Student: What are we starting from?

Tutor: A nanobody against a response regulator from Actinomycetota. Every structure and binding effect here is computed, not measured.

Target: MLPVPVKSVGALVVDDDPFTLGMLATALTTLGMHPVRSAASAAEAMWMASHEEPEVAVLDLDLGEGPTGIDLAHGLRRLHPSIGLVIISTYAEPRLMGLNLPALPEDSIYLVKRSVTDTEVLGRALQLAVDRPGAGTASALANREPLRDALSDLNIEIMRLIAAGHSNAEIARLRVMSVSGVEKAVNRIIRQLEIPGGKESSQRVLIAQAYFKLTGAVSARRG

Starting nanobody: QVQLVESGGGLVQAGGSLRLSCAASGFTSNTVEIGWYRQAPGKEREFVAAIFWESGNTYYADSVKGRFTISRDNAKNTVYLQMNSLKPEDTAVYYCAVTQFDWSRDLSLYKYWGQGTQVTVSS

Backbone model:
């Protein structure tokens, strides 16, 4: 059997929600990607990628039943090793979905879904994904906007407990940490989030707000 | 086992029409799409049209958009390629193919090919 030739395309966008898919396709076109292909599933996306080579793929993490956007990202990278990858989700951290998800492919860009409505943010993410700054010369570019990369798993968990209304003493008990260890972690969070000096109660509200923003649309889904 | 039988090829004058049929059997629930491909003498096999099994979405190569229409008869597991406004450049062996998707961690695609049917467009 003879192989089917692969054509070059600008972008592949994948989301099982037709509204989000249409919005993303329009945003990519506005940013100058051409042509833009849309797929409603991992199966459609892999089929399209077997016939065309996208420069970049923008993948919703949650594709319903079956493979996730991370699974698809790995499949696309195996098929096209140089493809740029942007994964989008309602969560800044995939583990906050309650799923044990595999690691992202090397040099993937991860965005909170609300950020993709900002074309400047999306355009920067696309450029980073295509240029693949971790693959050679772009360590300085990788320092752009790495807020969530600066937060450890411990710091995210402490932010969650603060958002749930726990005191430092309660957090120390729940995490089996010293109170001074919790205080040090909270101070690191304040520094990393650039929260202004002031009353402790005001800072904790800002930490809680940052946590809800970091986790995306959980509050918007009305619990 | 997947089996594909093409029919409807032949000789036609430029500007004319043909309708190709692909009778398919042995499908599984993993079927992604059925499509048409073609191979002209001395050229690589190229994509022509596809219809996705679940969604019914269709896709066309740019060279055939507006002239060719892929469709499916759900009752007969038959896929059609209506070819209108045929040009000498459309002369090729046309192949039906089925793509199946293994969503195991490799996300592999498997393609099954028919034997092909000759389409010849004379000037």
């Amino acid at each position: 059997m003879l192989p089917v030739p692969v054509k070059s395309v600008g972008a592949l966008v994948v989301d099982d929600d037709p509204f989000t898919l249409g919005m993303l396709a329009t945003a990519l076109t506005t940013l100058g990607m051409h042509p833009v292909r849309s797929a409603a599933s991992a199966a459609e996306a892999m089929w399209m990628a077997s016939h065309e080579e996208p420069e970049v793929a923008v993948l919703d993490l949650d594709l319903g039943e079956g493979p996730t956007g991370i699974d698809l990202a790995h499949g696309l990278r195996r098929l096209h090793p140089s493809i740029g990858l942007v994964i989008i989700s309602t969560y800044a951290e995939p583990r906050l979905m309650g799923l044990n998800l595999p690691a992202l492919p090397e040099d993937s860009i991860y965005l909170v879904k609300r950020s993709v409505t900002d074309t400047e943010v999306l355009g920067r993410a696309l450029q980073l994904a295509v240029d693949r700054p971790g693959a050679g010369t772009a360590s300085a570019l990788a320092n752009r906007e790495p807020l969530r990369d600066a937060l450890s798993d411990l710091n995210i968990e402490i932010m969650r407990l603060i958002a749930a209304g726990h005191s430092n003493a309660e957090i120390a008990r729940l995490r089996v940490m010293s109170v001074s260890g919790v205080e040090k972690a909270v101070n690191r969070i304040i520094r990393q989030l650039e929260i202004p000096g002031g009353k402790e109660s005001s800072q904790r509200v800002l930490i809680a707000q940052a946590y809800f923003k970091l986790t995306g649309a959980v509050s918007a889904r009305r619990g | 086992q997947v089996q594909l039988v093409e029919s409807g090829g032949g000789l036609v004058q430029a500007g004319g029409s043909l309708r190709l049929s692909c009778a398919a059997s042995g499908f599984t629930s993993n079927t992604v799409e059925i499509g048409w491909y073609r191979q002209a003498p001395g050229k690589e096999r190229e994509f022509v049209a596809a219809i996705f099994w679940e969604s019914g979405n269709t896709y066309y190569a740019d060279s055939v958009k507006g002239r060719f229409t892929i469709s499916r008869d759900n009752a007969k597991n038959t896929v059609y390629l209506q070819m209108n406004s045929l040009k000498p450049e459309d002369t090729a062996v046309y192949y039906c193919a089925v793509t199946q998707f293994d969503w195991s961690r490799d996300l592999s695609l498997y393609k099954y090919w028919g034997q092909g049917t000759q389409v010849t467009v004379s000037s």

Student: How does it sit?

Tutor: Numbering each chain sequentially, the binder's Val32, Glu33, Phe47, Phe52 and Thr99 surround the target's helical Trp47. In CDR3, Phe101, Leu107 and Leu109 meet target Met46, while Trp103 covers the target's Gly66–Pro67 loop. All mutations are in the binder.

Student: What would you anticipate from tryptophan 103 to tyrosine with serine 108 to arginine?

Tutor: A predicted improvement, making this the current lead. The smaller ring keeps target Pro67 but leaves Gly66, and position 108 has no steady contact before or after. These contacts don't explain the gain.

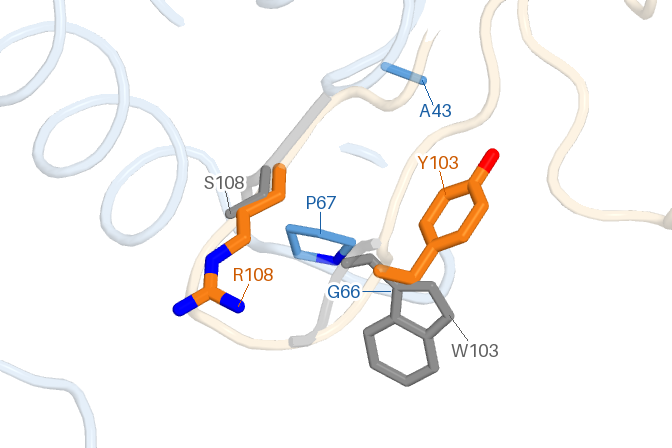
Tryptophan 103 to tyrosine and serine 108 to arginine near target Gly66 and Pro67, with old side chains gray, new ones orange and target residues blue. In every panel, a dashed line is a polar contact in that particular model; the discussion ignores those that don't recur across predictions.

Student: Is the prediction tighter or looser with phenylalanine 52 to arginine, tyrosine 103 to isoleucine, leucine 109 to asparagine and tyrosine 110 to arginine?

Tutor: Far looser, with no reliable placement to show new contacts. Phe52 lies against target Glu44 and Trp47, and Leu109 against Met46, so polar replacements may spoil hydrophobic packing.

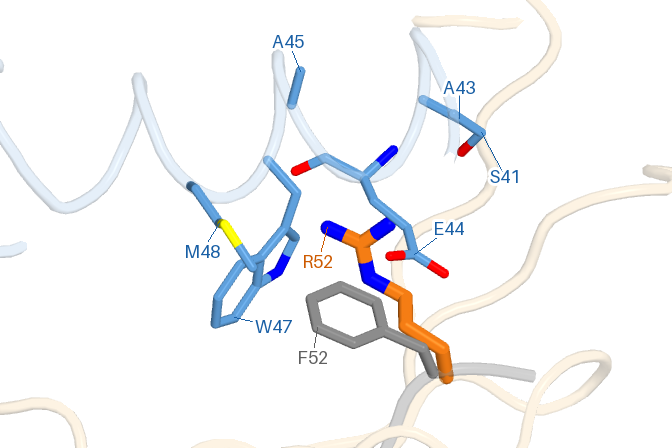
Phenylalanine 52 to arginine, overlaid on the lead's pose near target Glu44 and Trp47.

Student: Do valine 32 to proline, serine 55 to arginine, tyrosine 59 to methionine and arginine 105 to tyrosine strengthen predicted binding?

Tutor: No, it weakens sharply, and the docking is uncertain. In the lead, Val32 meets target Ala43 and Tyr59 meets Trp47. Proline may distort CDR1, and methionine lacks tyrosine's flat ring.

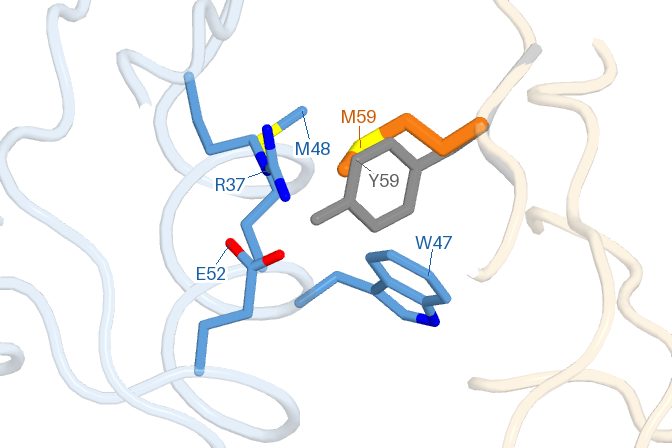
Tyrosine 59 to methionine, overlaid on the lead's pose near target Trp47 and Met48.

Student: Do phenylalanine 52 to valine, serine 55 to methionine, tyrosine 59 to serine and tyrosine 110 to tryptophan reduce predicted binding?

Tutor: Yes, greatly, leaving no dependable pose. Two CDR2 rings that touch target Trp47 give way to short side chains, probably leaving it poorly covered.

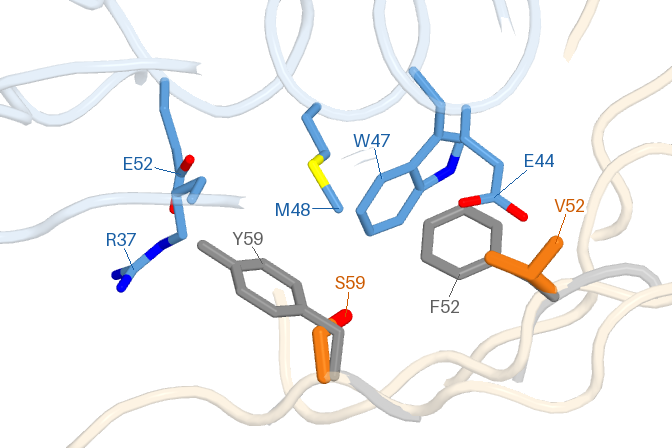
Tyrosine 59 to serine and phenylalanine 52 to valine, overlaid on the lead's pose near target Glu44 and Trp47.

Student: What would you expect from glutamate 33 to glycine, asparagine 57 to serine, tyrosine 103 to phenylalanine and leucine 107 to glycine?

Tutor: A steep predicted decline, with placement unresolved. The glycines remove Glu33's hydrogen bond to target Trp47 and Leu107's packing against Met46, Pro67, Asp71 and Leu72, though no single mutation can be blamed.

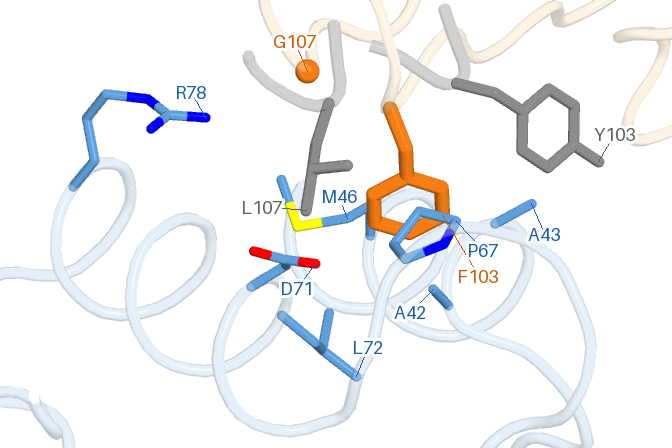
Tyrosine 103 to phenylalanine and leucine 107 to glycine, overlaid on the lead's pose near target Met46 and Pro67.

Student: Is the prediction tighter or looser with glutamate 33 to glycine, serine 55 to glutamine, leucine 107 to phenylalanine and leucine 109 to methionine?

Tutor: Much looser, without a trustworthy pose. Glu33's hydrogen bond goes again, and reshaping both leucines may disturb the fit around target Met46.

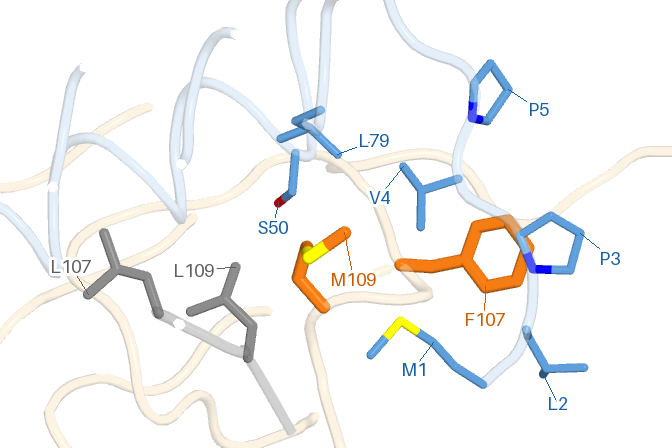
Leucine 109 to methionine and leucine 107 to phenylalanine, overlaid on the lead's pose near target Ser50 and Leu79.

Student: Do glutamate 54 to alanine, threonine 99 to isoleucine, leucine 107 to glycine and lysine 111 to tyrosine strengthen predicted binding?

Tutor: Yes, greatly, and this becomes the current lead. The pose shifts. Ala54 gains contact with target Ala40, Ile99 offers Trp47 a more hydrophobic neighbor, and Tyr111 only grazes that ring. Gly107 makes little contact, but Phe101 now also reaches Pro67, Asp71 and Leu72, perhaps using the space leucine vacates.

Binder Tyr37 takes over from Glu33 in hydrogen bonding to target Trp47, Asn57 bonds to Glu44, and Val32 leaves Ala43. Since Gly107 also appears in a much weaker variant, its effect seems to depend on its company.

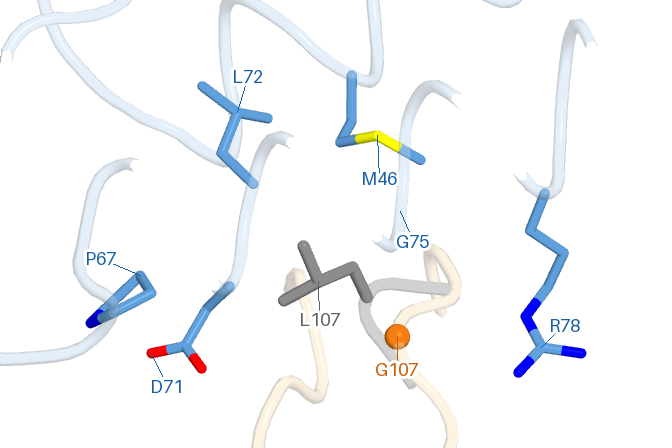
Leucine 107 to glycine near target Met46, Pro67, Leu72 and Arg78.

Student: Do phenylalanine 52 to valine, phenylalanine 101 to methionine, aspartate 106 to glutamate and arginine 108 to glutamine reduce predicted binding?

Tutor: Yes, severely, and no convincing pose emerges. Glutamine should ease Arg108's repulsion with target Arg78, but that probably cannot offset losing the rings against Trp47 and the Met46 patch.

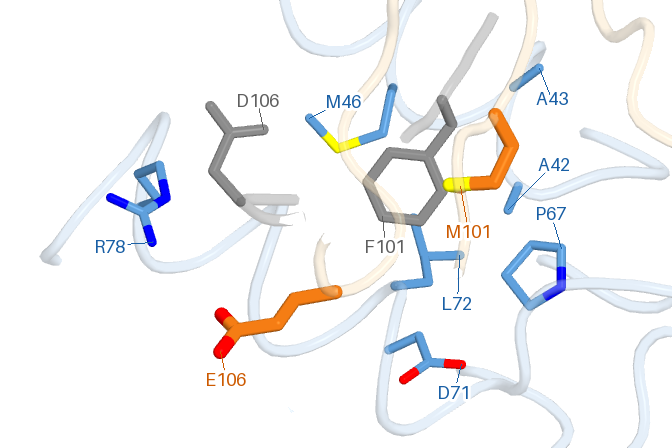
Phenylalanine 101 to methionine and aspartate 106 to glutamate, overlaid on the lead's pose near target Met46 and Arg78.

Student: What would you anticipate from asparagine 57 to leucine, isoleucine 99 to phenylalanine, phenylalanine 101 to leucine and aspartate 106 to tyrosine?

Tutor: A large predicted decline, with uncertain docking. Leucine cannot keep Asn57's hydrogen bond to target Glu44. Phe99 may crowd Trp47, while Leu101 may underfill the Met46 patch.

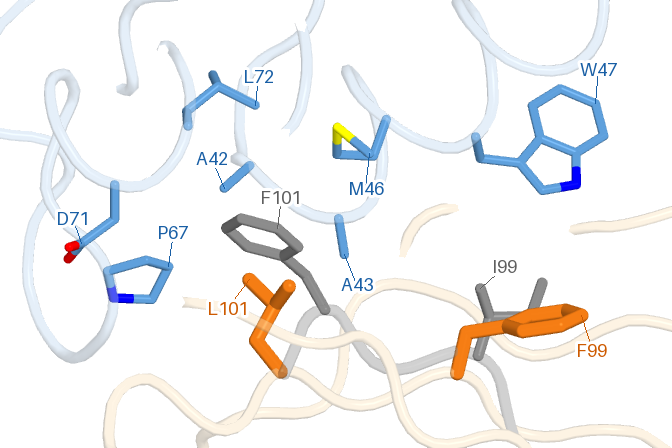
Phenylalanine 101 to leucine and isoleucine 99 to phenylalanine, overlaid on the lead's pose near target Met46 and Trp47.

Student: Is the prediction tighter or looser with asparagine 57 to aspartate, tyrosine 103 to isoleucine, glycine 107 to aspartate and leucine 109 to valine?

Tutor: Far looser, with no settled placement. Asp57 would likely repel target Glu44. The smaller residues at 103 and 109 may also lose packing against Pro67 and Met46, respectively.

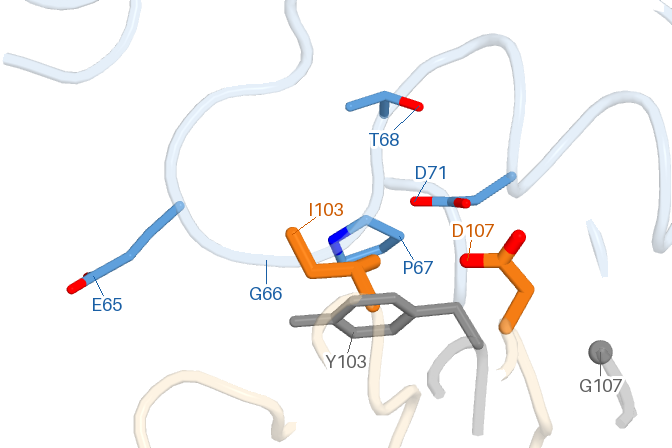
Glycine 107 to aspartate and tyrosine 103 to isoleucine, overlaid on the lead's pose near target Pro67 and Asp71.

Student: Do asparagine 30 to serine, threonine 31 to asparagine, glutamate 33 to glycine and aspartate 106 to glycine strengthen predicted binding?

Tutor: Yes, and this becomes the current lead. Unlike threonine, Asn31 hydrogen bonds to the backbone of target Glu65. Gly106 bonds through its backbone to Arg78, which aspartate only brushed. Position 30 stays out of contact. Glu33 has already lost its Trp47 bond, which may explain why glycine is tolerated here.

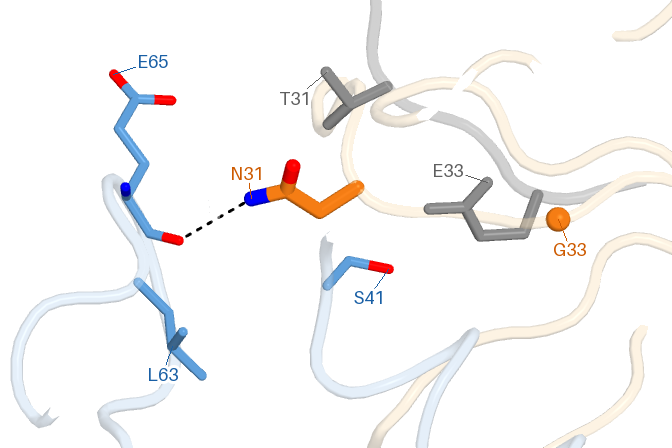
Threonine 31 to asparagine and glutamate 33 to glycine near target Ser41 and Glu65, with the old binder overlaid on the new pose.

Student: Do phenylalanine 52 to glutamine, alanine 54 to serine, tyrosine 103 to leucine and glycine 107 to valine reduce predicted binding?

Tutor: Yes, heavily, and the pose becomes unreliable. The rings against target Trp47 and Pro67 go, and valine may strain the backbone where Gly107 bonds to Arg78.

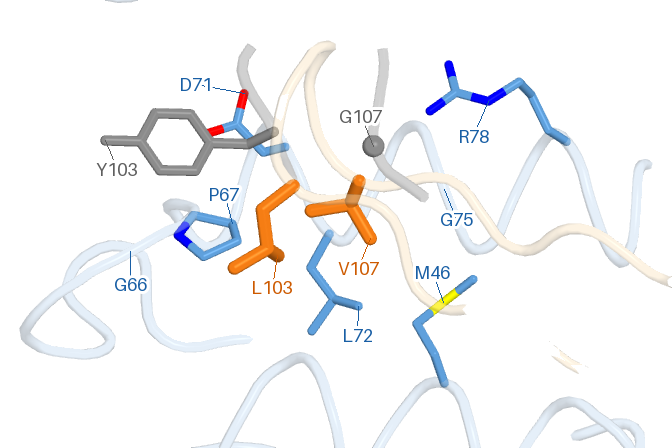
Glycine 107 to valine and tyrosine 103 to leucine near target Pro67 and Arg78.

Student: What would you expect from tyrosine 59 to isoleucine with glycine 106 to asparagine?

Tutor: A predicted decline. Ile59 still touches target Trp47 but loses tyrosine's hydrogen bond to Glu44 and its contact with Met48. Binder Phe52 also leaves Ala43. Asn106 keeps the backbone bond to Arg78, so position 59 is the likelier cause.

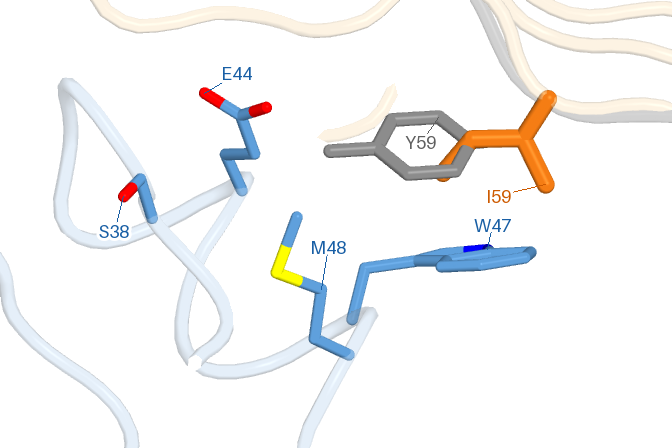
Tyrosine 59 to isoleucine near target Glu44, Trp47 and Met48.

Student: Is the prediction tighter or looser with serine 30 to asparagine, serine 104 to glycine, arginine 105 to lysine and leucine 109 to phenylalanine?

Tutor: Looser. Phe109 keeps target Met46 and Trp47 but loses Ala43, perhaps fitting less snugly. The other mutated positions make little contact before or after. Binder Asn31 trades Glu65 for backbone bonds to Ala42 and Ala43, and Tyr103 leaves Asp71.

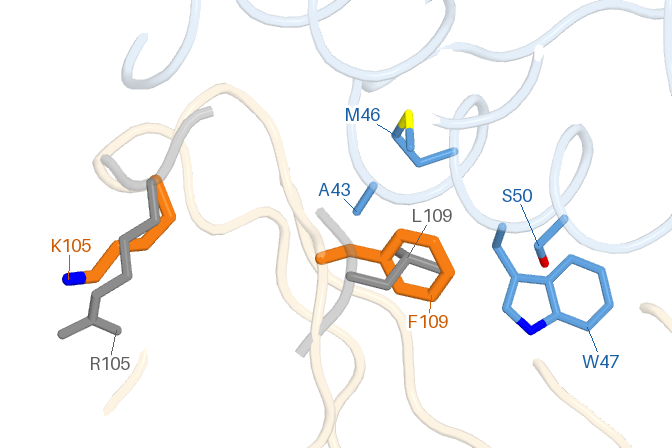
Leucine 109 to phenylalanine and arginine 105 to lysine near target Ala43, Met46 and Trp47.

Student: Which design comes out best?

Tutor: The lead that introduces Asn31 and Gly106. It has a confidently modelled interface and is predicted to bind far better than the start.

Final nanobody: QVQLVESGGGLVQAGGSLRLSCAASGFTSSNVGIGWYRQAPGKEREFVAAIFWASGNTYYADSVKGRFTISRDNAKNTVYLQMNSLKPEDTAVYYCAVIQFDYSRGGRLYYYWGQGTQVTVSS

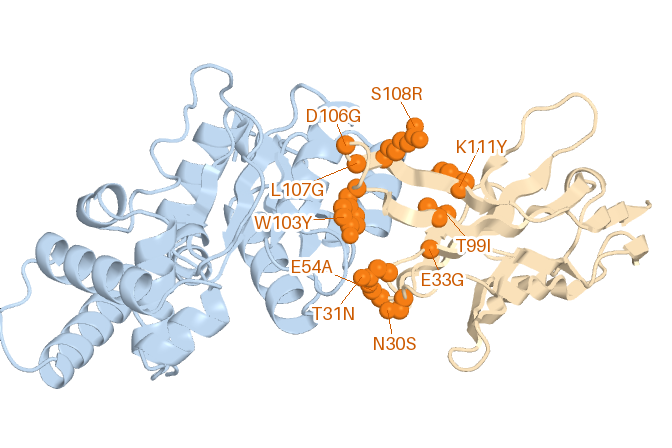
The final complex, with the target pale blue, the binder pale orange and side chains that differ from the start as orange spheres.

Student: So what does this target want?

Tutor: The predictions favor enclosing target Trp47 with aromatic and aliphatic side chains: binder Phe47, Phe52, Tyr59, Ile99 and Leu109, plus a hydrogen bond from Tyr37. The target's Met46, Pro67 and Leu72 patch suits Phe101, with Tyr103 over the adjoining loop.

Around that core, they favor neutral hydrogen bond donors at binder positions 55, 57 and 59 for target Glu44, Asn31 for Glu65's backbone, and glycines at 106 and 107 beside Arg78. They discourage removing the rings at 52, 59, 101 and 103, replacing Leu109, or putting negative charge beside Glu44. Because the mutations come in groups, each preference remains an inference.